The target is a PEGA domain-containing protein from a marine sediment metagenome, possibly a single domain of a larger chain. The site is a surface of β-strands and adjoining loops that mixes hydrophobic, polar and charged side chains.

Target sequence: MPVTTTKIVPFLEKAELSVNTTPVKGDVAIDGKRWGKAPLLGQFAAGSYEISFGAVEGYDSPGPERVTLRAGVLIGVTAEYKGAEERRLRVRYA

Starting binder, a 117-residue nanobody: QVQLQESGGGLVQAGGSLRLSCAASGSISSNYLMGWYRQAPGKQRELVAVIQGGDAMYADSVKGRFTISRDNAKNTVYLQMDSLRPEDTAVYYCNAHKNRGTEEAYWGQGTQVTVSS

Folding the sequences together gives this model.
């Protein structure tokens, strides 16, 4: 019987991340490096990353968020900016 | 429970167009990403397009040729495929999965798209 040798082809161990923001579009950084303005879709090596969001005039930015990306899986993150008008209308108590 | 049903696949000549539909049974919250994936014979399944937070995003290989859209009143997601090429030949799958997570993912059974040269 013939012996068939199977070559092992390296898998691309890429994970996918999609980031959006609402109601306004902010700049997104991954581990402190600017990626672009939301919405964004890209491939990353599997691993843990910190997502951070840039300032948008009139809004408070969402806080940074840590995600773990796994090969072959899309992780979607939608983060919310809060309008400064909402903050000004809040009643303040001691 | 959500069930997804794709339709609209078929045979088309290169340069042609098809519109795929994905009807969802049951309620899919805004907390879900809706998208299209495809798998050609002998290849891994790949992301084609996704709607997230009301915005569309696309794989580089289909940008400018495919358009994903969503009709919330009909609980349906569409993929308009224009300028089709033989390399777009694949089974196309509709998917819905939860924001920030991988649990509660729903997949359709797929619809075949064949693009002849």
């Amino acid at each position: 019987m013939p012996v068939t040798t199977t070559k092992i082809v390296p898998f691309l161990e890429k994970a996918e991340l999609s980031v959006n923001t609402t109601p306004v579009k902010g700049d997104v950084a991954i581990d402190g490096k600017r990626w672009g303005k939301a919405p964004l879709l890209g491939q990353f090596a599997a691993g843990s990353y910190e997502i951070s969001f840039g300032a948008v005039e009139g809004y408070d930015s969402p806080g940074p968020e840590r995600v773990t990306l796994r090969a072959g899986v899309l992780i979607g993150v939608t983060a919310e900016y809060k309008g400064a008008e909402e903050r000004r209308l809040r009643v303040r108590y001691a | 429970q959500v069930q997804l049903q794709e339709s609209g696949g078929g045979l088309v000549q290169a340069g042609g167009s098809l519109r795929l539909s994905c009807a969802a049974s049951g309620s899919i919250s805004s907390n879900y990403l809706m998208g299209w994936y495809r798998q050609a014979p002998g290849k891994q399944r790949e992301l084609v397009a996704v709607i997230q937070g009301g915005d569309a995003m696309y794989a580089d290989s289909v940008k400018g040729r495919f358009t994903i859209s969503r009709d919330n009143a009909k609980n349906t997601v569409y993929l308009q495929m224009d300028s089709l090429r033989p390399e777009d030949t694949a089974v196309y799958y509709c998917n819905a999965h939860k924001n920030r997570g991988t649990e509660e993912a729903y997949w359709g059974q797929g619809t075949q798209v064949t693009v002849s040269s």

Numbering runs sequentially along each chain, not by an antibody scheme. All structures and binding outcomes are computed predictions, not measurements.

Initially, the binder's CDR2 lies against target Ser18, Asn20 and Pro39 to Leu41, while CDR3 follows the target strand from Val73 to Thr78 and reaches Glu65 and Arg70. Each variant is built on and compared with the best design so far, called the template. Substituted residues always belong to the binder.

With Gly53 to Arg and Asp55 to Ala, both in CDR2, predicted affinity falls sharply. No reliable complex is modelled. In the template, Gly53 only grazes target Asn20, whereas Asp55 hydrogen-bonds to Asn20, rests on Pro39 and forms a salt bridge with Lys25. Removing that negative charge while adding a positive one nearby plausibly disfavors this patch.

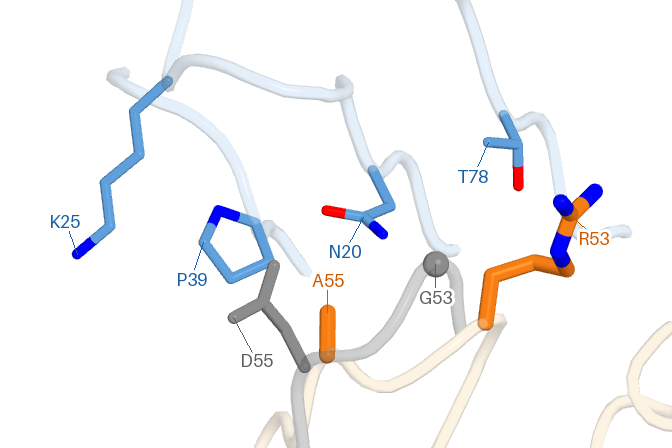
Asp55 to Ala and Gly53 to Arg near target Asn20, Lys25, Pro39 and Thr78, with old side chains gray, new ones orange and target residues blue. Dashes in these pictures mark polar contacts in a single prediction; the text follows the consensus of the predictions, so the two can differ.

Once Gly53 to Ile, Tyr58 to Asp and Ala59 to Leu enter CDR2, the nanobody is predicted to bind far more weakly. Ile53 gains contact with target Thr78 and Leu59 with Leu41, but Asp58 lacks tyrosine's marginal contact with Leu41. Binder Gln52 and Met57 also lose interactions with target Ser18, so the added packing may come at the expense of the loop's fit.

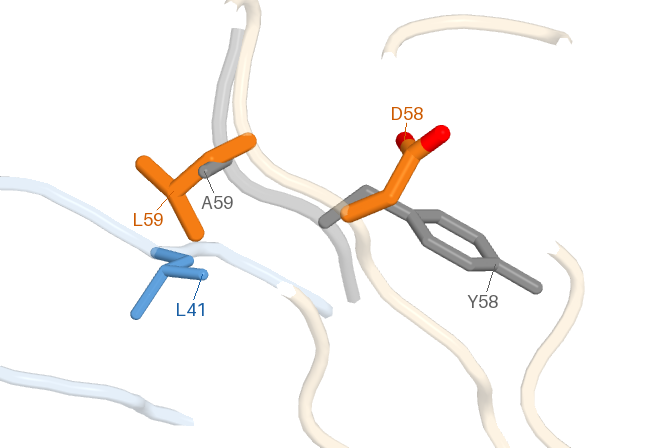
Ala59 to Leu and Tyr58 to Asp beside target Leu41.

The variant with Ala59 to Ser in CDR2 and His97 to Gln in CDR3 is predicted to bind more strongly, and it becomes the template. Ser59, like alanine, only brushes target Leu41. Gln97 keeps histidine's hydrogen bond to the target Leu74 backbone but no longer packs against that residue. These contacts do not explain the gain.

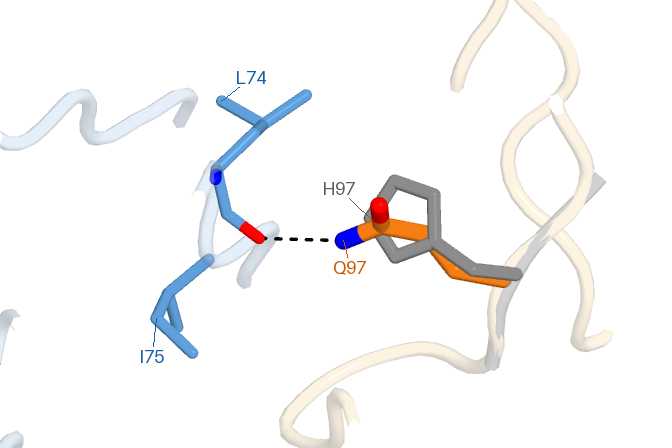
His97 to Gln beside target Leu74 and Ile75.

Leu33 to Ile in CDR1, with Arg100 to Ile and Thr102 to Val in CDR3, gives a predicted loss in affinity. Ile33 still meets target Gly76. Ile100 packs against Ile75 and Gly76 but gives up arginine's salt bridge to Glu65 and its backbone hydrogen bonds, while Val102 loses threonine's contacts with Arg70 and Val73. A new salt bridge from binder Glu103 to target Arg70 apparently cannot compensate.

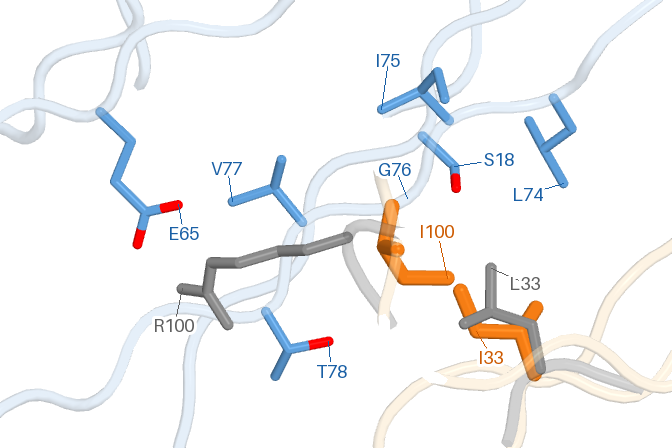
Arg100 to Ile and Leu33 to Ile near target Ser18, Glu65 and Leu74 to Thr78.

Asp55 to Leu in CDR2 with Asn99 to Arg in CDR3 is a large predicted setback. The complex has no dependable model. Leucine cannot reproduce aspartate's polar bonds to target Asn20 and Lys25, and arginine may be too long for the spot where Asn99 touches Val77 and bonds to the Thr78 backbone.

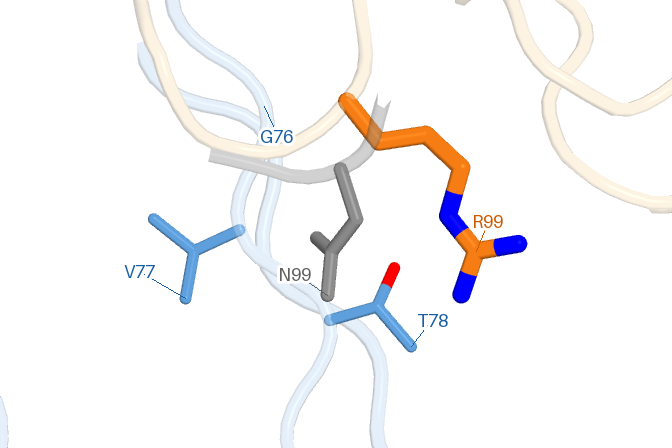
Asn99 to Arg beside target Gly76, Val77 and Thr78.

Combining Leu33 to Phe in CDR1 with Val50 to Ile and Asp55 to Thr in CDR2 is computed to be strongly detrimental. The binder's placement is unresolved. The larger side chains could crowd the strand where Leu33 meets target Gly76 and Val50 skims Leu74, and threonine has no charge to offer Lys25.

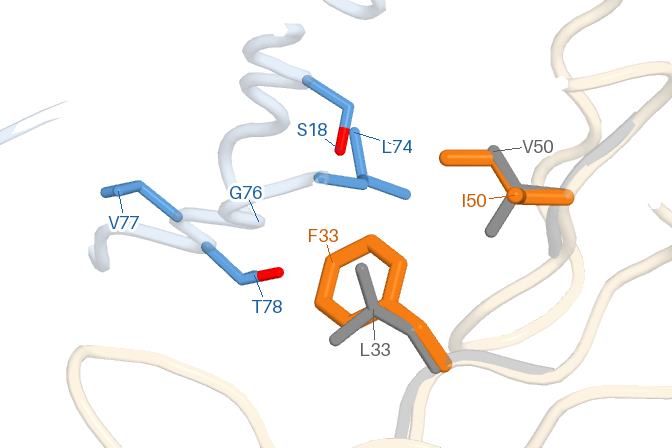
Leu33 to Phe and Val50 to Ile, overlaid on the template's pose, near target Ser18, Leu74 and Gly76 to Thr78.

With Asp55 to Tyr and Met57 to Ser in CDR2, predicted affinity drops steeply. Again no credible arrangement emerges. Met57 spreads across target Ser18, Pro39, Leu40 and Leu41, a largely hydrophobic surface that serine is too short to cover. Tyrosine also removes the charge pairing with Lys25, so either substitution could be responsible.

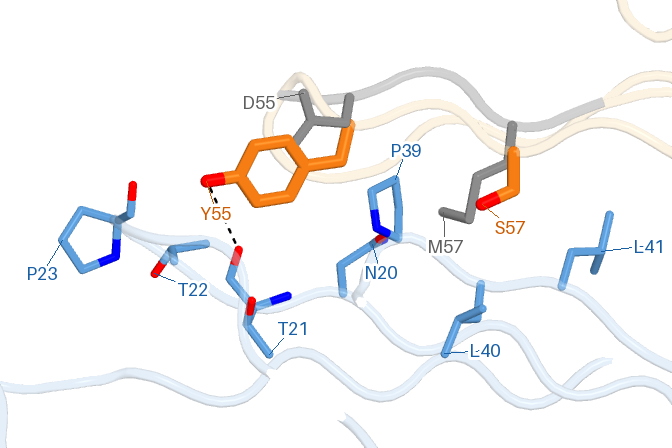
Asp55 to Tyr and Met57 to Ser near target Asn20 to Pro23 and Pro39 to Leu41.

After Gly53 to Gln and Tyr58 to Phe in CDR2, plus Arg100 to His in CDR3, the modelled binding is weaker. Gln53 reaches target Thr78, and Phe58 remains peripheral to Leu41. His100 hydrogen-bonds to Glu65 but lacks arginine's salt bridge and its bonds to the Gly76 and Thr78 backbone. That is a plausible cost, although binder Leu33 and Gln52 also lose contact with target Gly76.

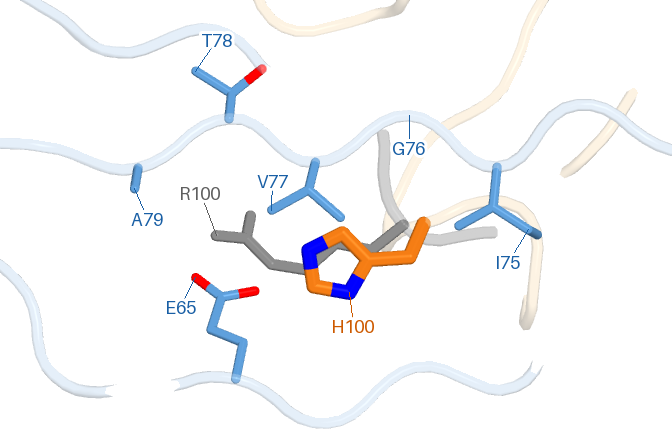
Arg100 to His near target Glu65 and Ile75 to Ala79.

The variant carrying Gln52 to Thr in CDR2, with Asn99 to Val and Arg100 to Trp in CDR3, is expected to bind much less strongly. It yields no trustworthy complex. Gln52 links two target strands, hydrogen-bonding to Ser18 and Asn20 on one and Val77 and Thr78 on the other, a span threonine may not reach. Valine and tryptophan also remove asparagine's amide and the charge that pairs with Glu65.

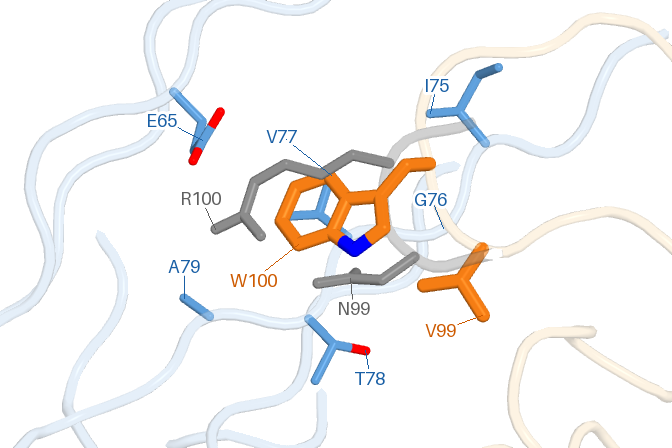
Arg100 to Trp and Asn99 to Val near target Glu65 and Ile75 to Ala79.

Asp55 to Thr in CDR2, together with Gln97 to Asn and Arg100 to Pro in CDR3, brings a large computed loss in affinity. The binding geometry is uncertain. The charged partners of target Lys25 and Glu65 are both gone, and the shorter asparagine may fall short of the Leu74 backbone.

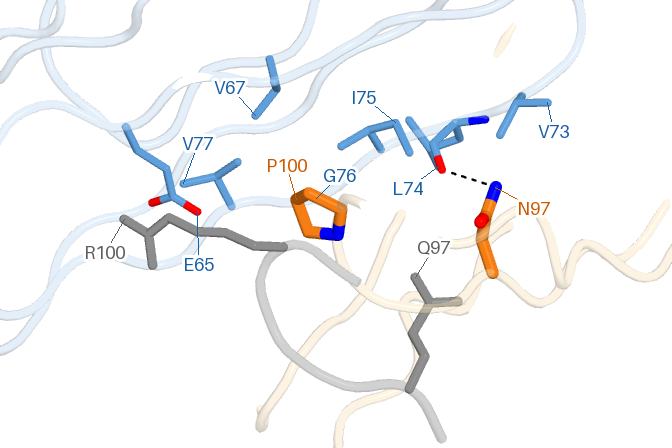
Arg100 to Pro and Gln97 to Asn near target Glu65, Val67 and Val73 to Val77.

Leu33 to Tyr in CDR1 with Asp55 to Asn in CDR2 amounts to a major predicted setback. No convincing complex forms in the model. Asparagine preserves aspartate's size and can hydrogen-bond, which suggests that the charge facing target Lys25 matters. However, an aromatic ring crowding target Gly76 from binder position 33 could equally be the cause.

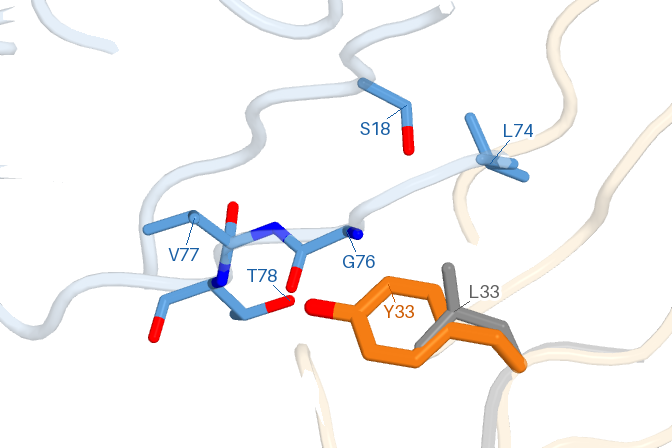
Leu33 to Tyr, overlaid on the template's pose, near target Ser18, Leu74 and Gly76 to Thr78.

Pairing Gln52 to Ile in CDR2 with Asn99 to Gln in CDR3 is predicted to be detrimental. Ile52 makes none of glutamine's hydrogen bonds and only skims target Asn20 and Thr78. Gln99 keeps the bond to the Thr78 backbone and adds one to its side chain, so the loss more likely arises at position 52, where target hydroxyls lose their partner.

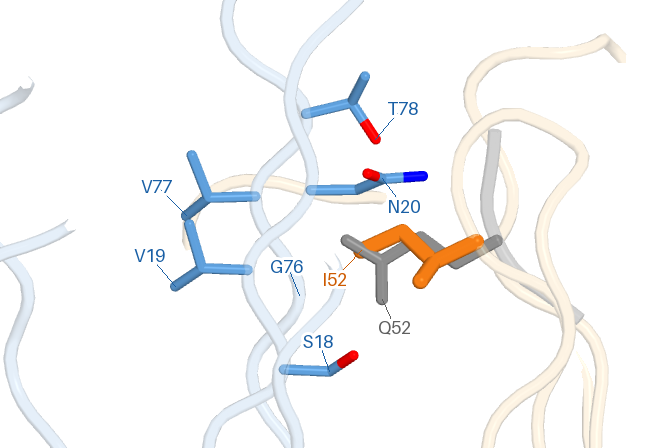
Gln52 to Ile amid target Ser18 to Asn20 and Gly76 to Thr78.

With Asp55 to Thr in CDR2 and Gln97 to Phe and Arg100 to Lys in CDR3, predicted affinity is greatly diminished. The binder cannot be placed reliably. Lysine retains a positive charge for target Glu65, but phenylalanine's ring cannot hydrogen-bond to the Leu74 backbone. Because Asp55 is also missing, the effect of lysine itself remains unknown.

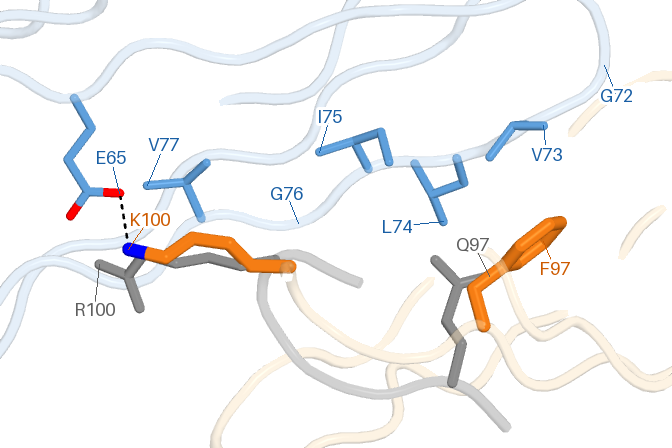
Arg100 to Lys and Gln97 to Phe near target Glu65 and Gly72 to Val77.

Once Asn99 to Pro, Gly101 to Asn and Thr102 to Pro enter CDR3, the modelled binding tightens, and this variant becomes the template. Pro99 trades asparagine's contacts with target Val77 and Thr78 for packing and a backbone hydrogen bond at Gly76. Pro102 gives up the bond to Arg70 but covers Ile75 as well as Val73, while position 101 still makes no lasting contact. Binder Glu103 now pairs with target Arg70, and binder Leu33 shifts from target Gly76 to Leu74. The prolines may stiffen the loop in a shape suited to this hydrophobic strand, though no substitution is isolated.

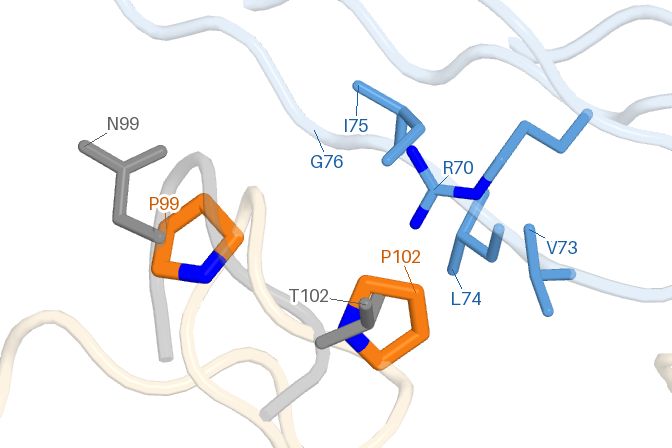
Thr102 to Pro and Asn99 to Pro, with the earlier binder overlaid on the new pose, near target Arg70 and Val73 to Gly76.

The variant with Leu33 to Met in CDR1 and Gly53 to Gln in CDR2 is predicted to bind about as strongly as the template, which is retained. Met33 adds target Gly76 to leucine's contact with Leu74, and Gln53 reaches Thr22 and Thr78, while binder Gln52 stops packing against target Ser18. Both positions appear to accommodate these flexible side chains without net benefit.

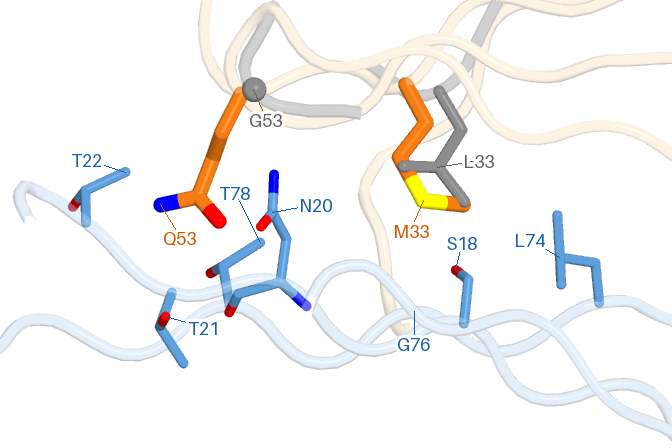
Leu33 to Met and Gly53 to Gln near target Ser18, Asn20 to Thr22, Leu74, Gly76 and Thr78.

Asn31 to Ser in CDR1, with Gln52 to His and Gly53 to Leu in CDR2, gives a predicted gain in affinity and a new template. Position 31 stays clear of the target. His52 preserves the hydrogen bonds to target Ser18, Asn20 and Thr78, loses the one to Val77, and adds packing against Val19 and Gly76. Leu53 covers Asn20, Thr22 and Thr78, where glycine offered almost nothing. The gain may reflect fuller packing with the polar bonding largely intact.

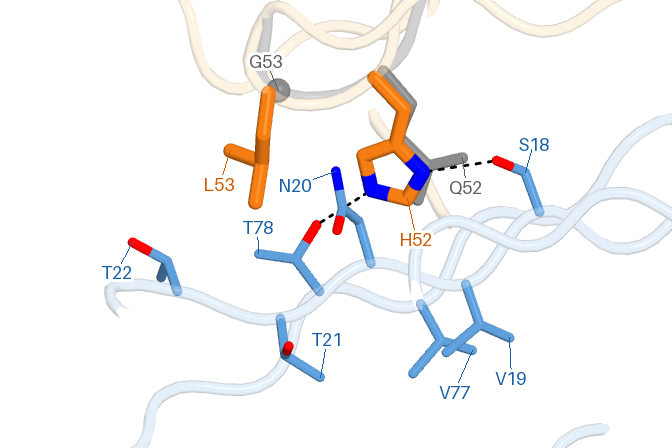
Gln52 to His and Gly53 to Leu near target Ser18 to Thr22, Val77 and Thr78.

Pro102 to Ser with Glu103 to Tyr, both in CDR3, is a predicted setback. Serine loses proline's packing on target Val73 and Ile75. Tyr103 lies against Arg70 and Ile75 and bonds to the Thr68 backbone, but the salt bridge to Arg70 is gone. The binder shifts, and its Pro99 loses the backbone bond to target Gly76, suggesting that the replaced pair helps hold CDR3 in register.

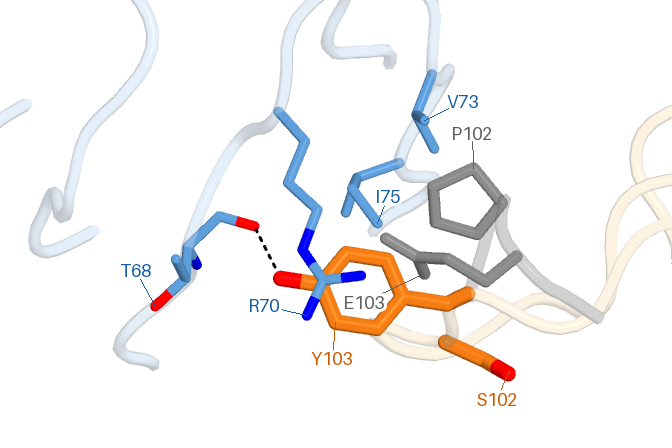
Glu103 to Tyr and Pro102 to Ser, with the earlier binder overlaid on the new pose, near target Thr68, Arg70, Val73 and Ile75.

The best design overall carries Ser31, His52, Leu53, Ser59, Gln97, Pro99, Asn101 and Pro102. Its interface is modelled with confidence, and its predicted binding is far better than that of the starting nanobody.

Final sequence: QVQLQESGGGLVQAGGSLRLSCAASGSISSSYLMGWYRQAPGKQRELVAVIHLGDAMYSDSVKGRFTISRDNAKNTVYLQMDSLRPEDTAVYYCNAQKPRNPEEAYWGQGTQVTVSS

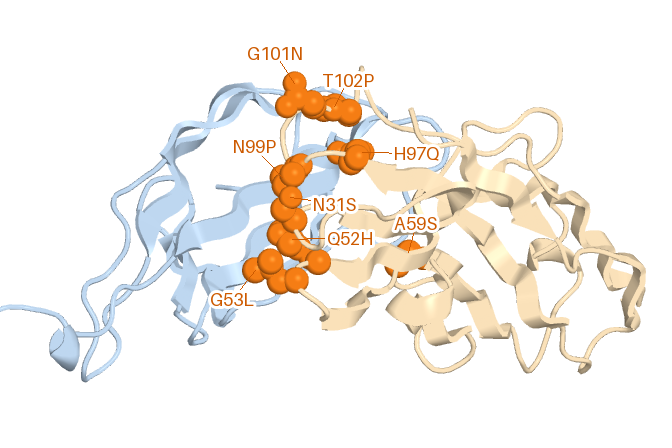
The final complex, with the target pale blue, the binder pale orange and side chains that differ from the start shown as orange spheres.

For this target, the predictions favor hydrogen bonding and close packing between the strands, flanked by complementary charges. In CDR2, position 52 suits a polar side chain such as histidine or glutamine that reaches target Ser18 and Thr78, and leucine at 53 fits over Asn20 and Thr22. Binder Asp55 pairs with target Lys25, and Met57 covers Pro39 to Leu41. In CDR3, glutamine at 97 bonds to the target Leu74 backbone, and prolines at 99 and 102 lie along Val73 to Gly76. Binder Arg100 and Glu103 complement target Glu65 and Arg70. Aliphatic residues at binder positions 33, 47 and 50 cover target Leu74 and Leu41, and framework Gln44 hydrogen-bonds to target Glu13.

The predictions disfavor replacing Asp55, since every such variant lacks a reliable complex. They also argue against removing the charges at 100 and 103, placing a short or nonpolar side chain at 52, shrinking Met57 and putting an aromatic ring at 33. Because every variant combines substitutions, these preferences for individual positions remain inferences.